Interviewer: A phenylalanine sits amid the binding site of this target, a tetratricopeptide repeat protein from Methanomicrobiales.

The target sequence: MQKKIMSISPDAQYFFRLALDAEAGENPQSVLEYFDRAIAMEPAYASAWNEKANFLDQMGELDMALVCYDRALTIDPNAAEAWFNKGLTLKKMGRDEDAVSCINRGIELAIG

The starting 65-residue minibinder: EILSEKQREALLKMFMRAVKRFGDPDEDGFEILMEHAKDYSPEVQEAIREILEEAIKELSEEKKE

Folding the sequences together gives this model.
């Protein structure tokens, strides 16, 4: 079974798009609400978990960002961006060894 | 070992996010990003470095706006 064949519902994709559009605005509650709606409709939506984590990192919610990255990586262990972004959050937290490991895995997967 | 355009675009996107979050990398930040690049051919290592420098340049130009 190919990973790319997994179909994401159109409604989940719609809310994912709304979340990305809302990030351009300045309403952080709307961004998280839209990501959460996309995830509620499609819990295996790895991209939604990854982008929610990116936003949480921007808000300074670093522990919650790691939880969301780990969900994305459970769904798709080969998600280069999720590994890389997790490493960036770990670096913010001062966890340099873990950060290096995740960053390198992300680069390795992107090249791979 | 030569990176495809798709691989370069993926790395550029990732490196731009790093630069946005931390600013231009100092020597330690550079070392973290290049840590396992040592396992690749010299051509790939140079390509990775070039892409990081491109990310820094593009975000520097955006700040100047």
């Amino acid at each position: 079974m190919q990973k790319k064949i997994m179909s994401i519902s159109p409604d989940a994709q719609y809310f994912f798009r709304l979340a990305l559009d809302a990030e351009a605005g300045e309403n952080p509650q709307s961004v998280l609400e839209y990501f959460d709606r996309a995830i509620a409709m499609e819990p295996a939506y790895a991209s939604a978990w990854n982008e929610k984590a990116n936003f949480l990192d921007q808000m300074g919610e670093l522990d919650m960002a790691l939880v969301c990255y780990d969900r994305a990586l459970t769904i798709d262990p080969n998600a280069a961006e999720a590994w890389f972004n997790k490493g960036l959050t770990l670096k913010k937290m001062g966890r340099d060894e873990d950060a290096v490991s995740c960053i390198n895995r992300g680069i390795e997967l992107a090249i791979g | 070992e030569i990176l495809s355009e798709k691989q370069r675009e993926a790395l550029l996107k990732m490196f731009m996010r790093a630069v946005k979050r931390f600013g231009d990398p100092d020597e330690d930040g550079f070392e973290i990003l290049m840590e396992h690049a040592k396992d690749y051919s010299p051509e790939v290592q140079e390509a990775i470095r070039e892409i990081l420098e491109e990310a820094i340049k593009e975000l520097s130009e955006e700040k100047k706006e």

How do they meet?

Designer: That residue, target Phe84, touches binder Met14, Phe15 and Ala18 in helix 1, and Leu33 in helix 2. All structures and binding outcomes here are computed rather than measured.

Interviewer: R17Q replaces a helix 1 arginine that touches target Asn54 and Leu88 and hydrogen-bonds to Asn85. I48V trims a helix 3 contact with target Ile111. Does binding survive intact?

Designer: Yes, and it is predicted to improve, so this variant becomes the incumbent, the design to build on. Both new residues only graze those partners, leaving the gain unexplained.

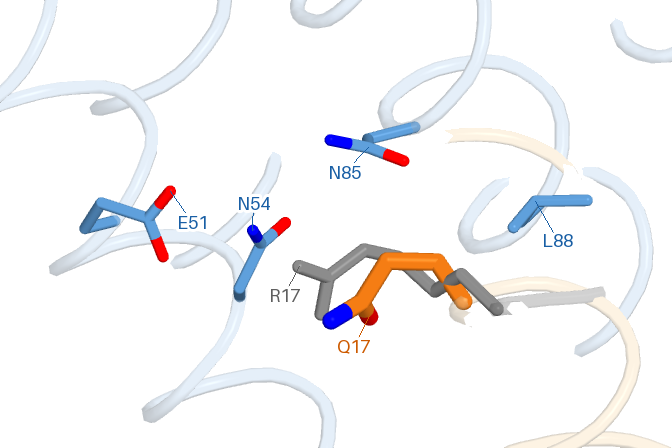
R17Q beside target Asn54, Asn85 and Leu88, with the old side chain gray, the new orange and the target blue. Dashes in these pictures mark polar contacts in a single prediction; the text goes by what most predictions agree on, which may be fewer bonds.

Interviewer: In helix 1, binder Gln7 hydrogen-bonds to target Ile111's backbone, and binder Phe15 meets target Phe84. Do Q7K and F15Y hurt?

Designer: Yes, predicted binding suffers badly. Lys7 rests on target Ala110 without that bond, and Tyr15 finds no lasting contact. Either loss could be responsible.

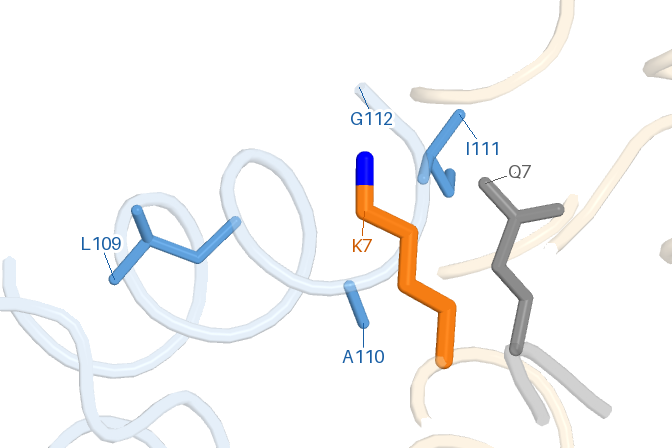
Q7K beside target Ala110 and Ile111.

Interviewer: Also in helix 1, Leu11 touches target Ala110, and Ala18 touches target Phe84 and Leu88. Is binding worse or better with L11M and A18I?

Designer: Much worse, by prediction. Met11 shifts to target Ile111, and Ile18 keeps alanine's partners, but binder Phe15 loses target Phe84. Extra bulk may displace the helix.

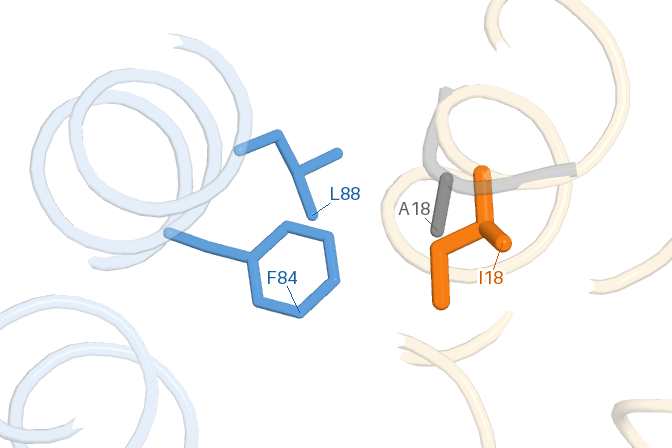
A18I beside target Phe84 and Leu88.

Interviewer: Binder Ala10, in helix 1, grazes target Ala110, while Asp39, in helix 2, has no stable partner. How do A10L and D39L affect the bound state?

Designer: The modelled complex is greatly stabilised, and both swaps join the incumbent. Leu10 lies against target Glu81 and Ala110, and binder His36 gains target Ile107. Leu39 remains unengaged, so added packing at position 10 is the likelier cause, though neither swap is tested alone.

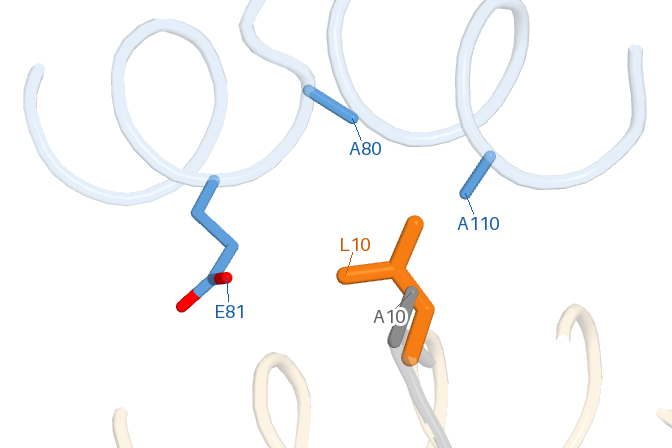
A10L beside target Ala80, Glu81 and Ala110.

Interviewer: Binder Lys13, in helix 1, forms a salt bridge with target Glu81. Ile32, in helix 2, touches target Val100 and Ile103. Is K13R with I32M worse than the incumbent?

Designer: No, it is predicted to be about equivalent, and the incumbent stays. Arg13 keeps the bridge, and Met32 keeps both partners while adding target Lys91. Preserving charge and hydrophobicity probably suffices.

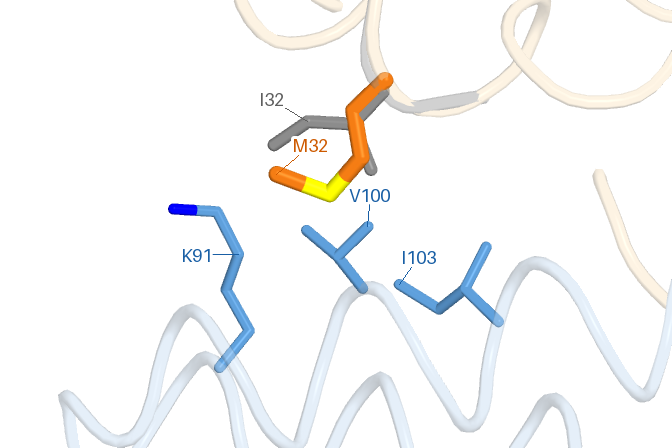
I32M beside target Lys91, Val100 and Ile103.

Interviewer: M34E and S60A change residues in helices 2 and 3 that lack lasting target contacts. Does binding hold up?

Designer: No, it is predicted to weaken sharply. Neither replacement engages the target, though binder Met14 loses target Ile107 and binder Leu33 gains it. The contacts offer no clear explanation.

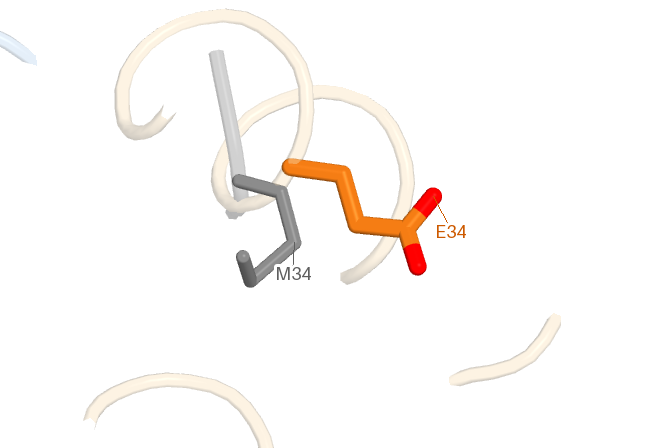
M34E, with no target residue close enough to draw.

Interviewer: Binder Met14 nestles among target Ala80, Glu81, Phe84, Gly106, Ile107 and Ala110. Does M14I hurt, alongside Q7D at the backbone-bonding glutamine?

Designer: Yes, the pair hurts predicted binding. Ile14 reaches only target Glu81 and Phe84, while Asp7 touches target Ile111 without the hydrogen bond. Branched isoleucine probably cannot follow methionine's long, flexible path.

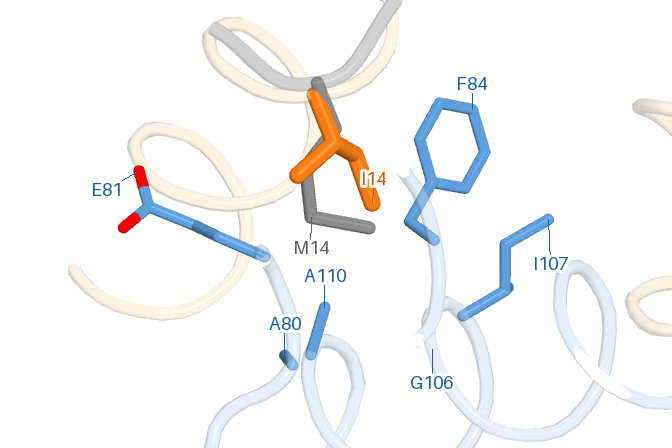
M14I among target Glu81, Phe84, Gly106, Ile107 and Ala110.

Interviewer: In helix 2, Leu33 meets target Phe84, and Glu35 skims target Val100 and Asn104. Are we better or worse off with L33N and E35N?

Designer: Far worse, the prediction says. Asn33 merely brushes target Asn104, Asn35 holds nothing, and binder Ile32 loses target Val100 and Ile103. Replacing leucine with a polar residue may loosen this helix's hydrophobic face.

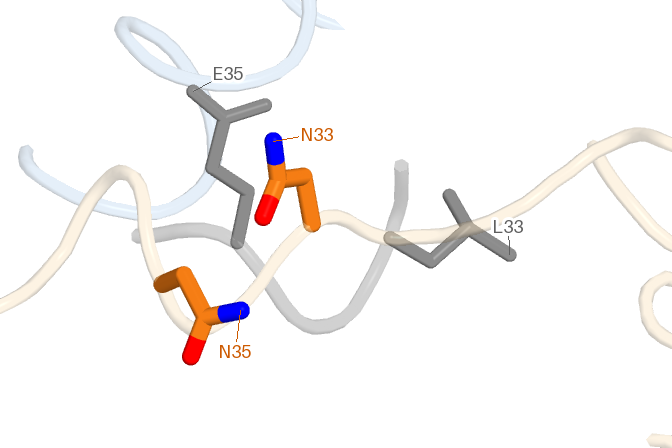
L33N and E35N, with the old binder laid onto the new pose and no target residue close enough to draw.

Interviewer: L11Y replaces the leucine on target Ala110, and K20A removes a helix 1 lysine grazing target Gln58. What happens to the bound state?

Designer: It is strongly destabilised in the model. Tyr11 lies on target Ile107 and Ile111, Ala20 has no partner, and binder Phe15 loses target Phe84. As with methionine, a longer residue at position 11 may unseat its neighbours.

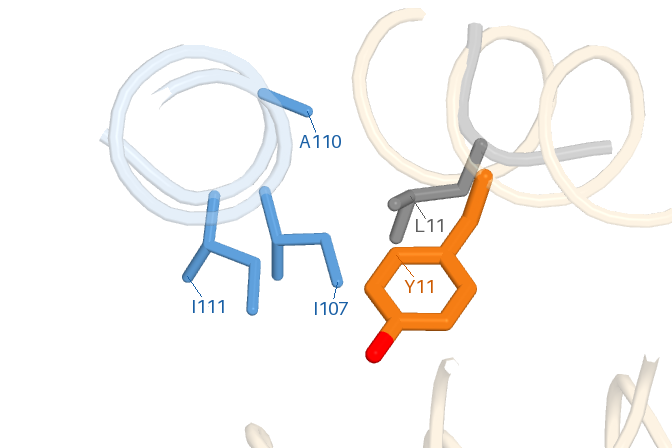
L11Y beside target Ile107, Ala110 and Ile111.

Interviewer: A18L enlarges the alanine facing target Phe84 and Leu88, and Y40E replaces a loop tyrosine on target Ile111. Is this variant worse than the incumbent?

Designer: Yes, its computed binding is worse. Leu18 gains no new partners, Glu40 lets go of the target, and binder His36 loses target Ile107 and Glu108. Crowding at 18 or the missing ring could explain it.

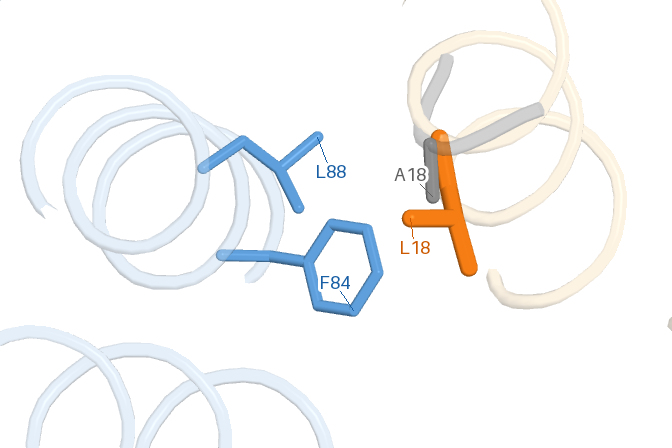
A18L beside target Phe84 and Leu88.

Interviewer: Binder Arg21, in helix 1, hydrogen-bonds to target Asn54, Tyr69 and Thr89, forms a salt bridge with Asp57, and touches Leu88 and Lys92. Does binding survive R21H, with K13Y at the bridge to target Glu81?

Designer: No, it is expected to weaken. His21 hydrogen-bonds to target Asp57 and touches Leu88, while Tyr13 bonds to target Asn54 and Asn85. These apparently cannot make up for the lost salt bridges and arginine's network.

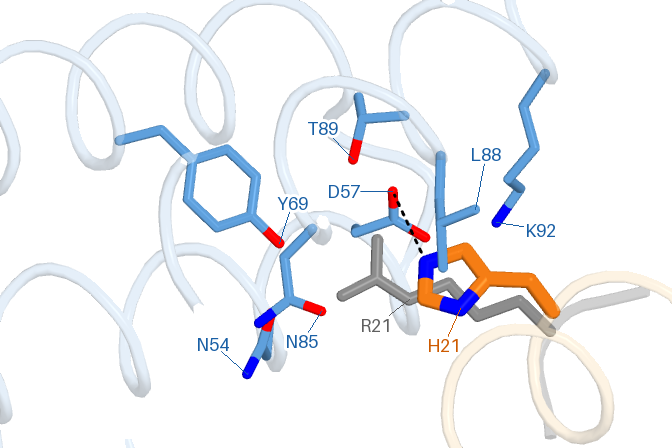
R21H among target Asn54, Asp57, Tyr69, Leu88 and Thr89.

Interviewer: R21E reverses that arginine's charge, and M14I again replaces the methionine reaching target Gly106 and Ile107. Do they hurt?

Designer: Yes, severely, in the prediction. Glu21 pairs with target Lys92 but sits near negatively charged target Asp57, and Ile14 again falls short. Repulsion plausibly compounds the lost packing.

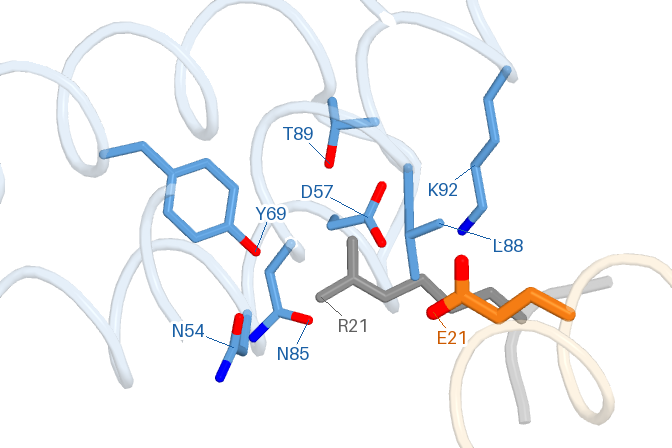
R21E among target Asn54, Asp57, Tyr69 and Lys92.

Interviewer: K13S removes the lysine paired with target Glu81, and F15P the ring touching target Phe84 and Ile107. Does binding get worse or better?

Designer: Predicted binding gets much worse. Neither new residue keeps hold of the target, and binder Ala18 loses target Phe84. Proline, lacking a backbone amide hydrogen, may also distort helix 1.

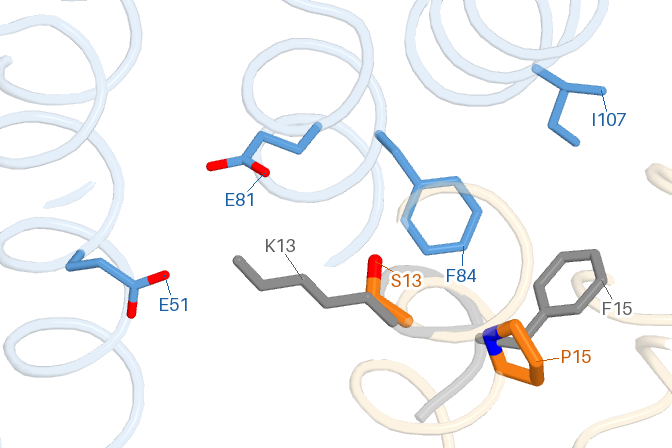
K13S and F15P with target Glu81, Phe84 and Ile107.

Interviewer: Binder Phe22, in helix 1, covers target Leu88, Lys91 and Lys92. What is the impact of F22M, with L33I at the leucine on target Phe84?

Designer: The modelled bound state is destabilised. Ile33 keeps target Phe84 and adds Ile107, but Met22 only skims target Leu88 and Lys91. A broad ring probably covers the leucine and lysine hydrocarbon chains better, though either swap may contribute.

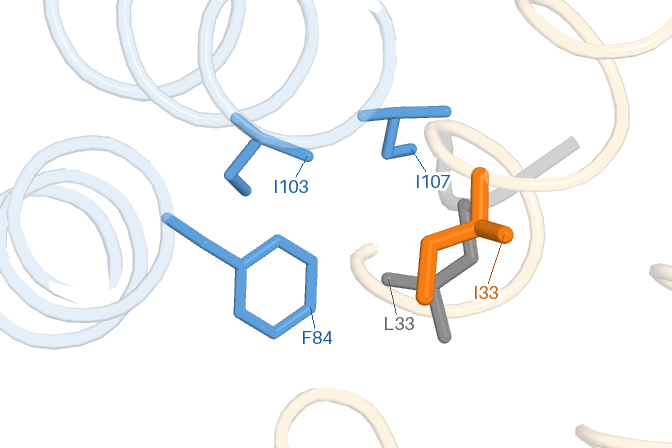
L33I beside target Phe84, Ile103 and Ile107.

Interviewer: R21P replaces the arginine bridging to target Asp57, and I32N the isoleucine on target Val100 and Ile103. Is that worse than the incumbent?

Designer: Yes, far worse, as computed. Pro21 just grazes target Lys92, Asn32 disengages, and binder Phe22 loses target Leu88 and Lys91. Lost polar bonds, helix strain and lost hydrophobic packing could all matter.

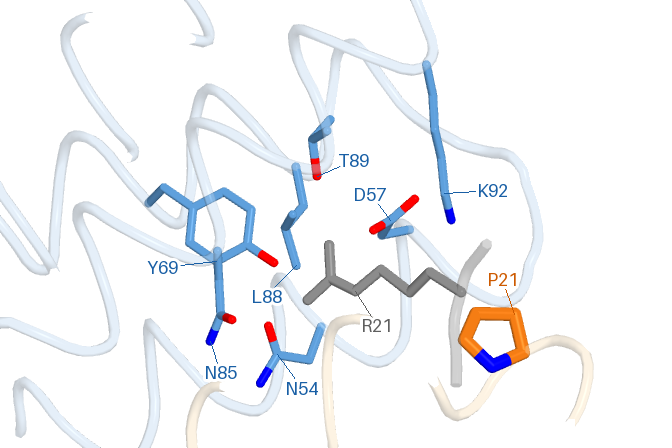
R21P among target Asp57, Tyr69, Leu88 and Lys92.

Interviewer: Q7M replaces the glutamine bonded to target Ile111, and Q17A the one brushing target Asn54, Asn85 and Leu88. Does binding come through intact?

Designer: No, predicted binding drops steeply. Met7 touches target Ala110 and Ile111, while Ala17 grazes target Asn85 and Leu88. Every replacement for Gln7 loses the backbone bond, which suggests it matters, although each comes with another swap.

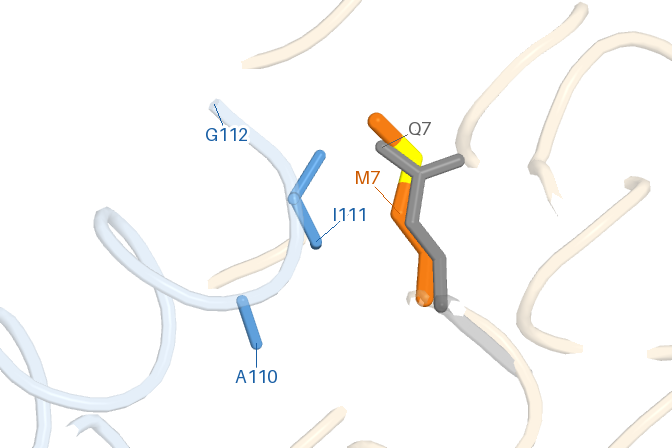
Q7M beside target Ala110, Ile111 and Gly112.

Interviewer: Which design is best overall?

Designer: The one carrying A10L, R17Q, D39L and I48V, which is predicted to bind far better than the start, with a confidently modelled interface.

Its sequence: EILSEKQRELLLKMFMQAVKRFGDPDEDGFEILMEHAKLYSPEVQEAVREILEEAIKELSEEKKE

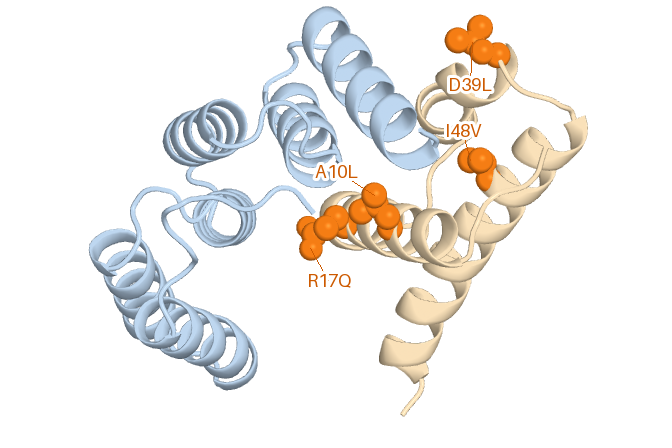
The final complex, target pale blue and binder pale orange, with side chains that differ from the start as orange spheres.

Interviewer: What does this target want from a binder?

Designer: The predictions favor a hydrophobic face around target Phe84, built from binder Met14, Phe15, Leu33 and a small Ala18. Binder Leu10, Leu11, Phe22, His36 and Tyr40 extend the packing, with isoleucine or methionine at 32. For polar anchors, they favor binder Arg21 at target Asp57, lysine or arginine at 13 for target Glu81, and binder Gln7 at target Ile111's backbone.

Because the swaps come in pairs, these preferences are inferences. They argue against extra bulk at binder positions 11 and 18, branching at 14, polar residues at 32 and 33, negative charge at 21, and proline in helix 1.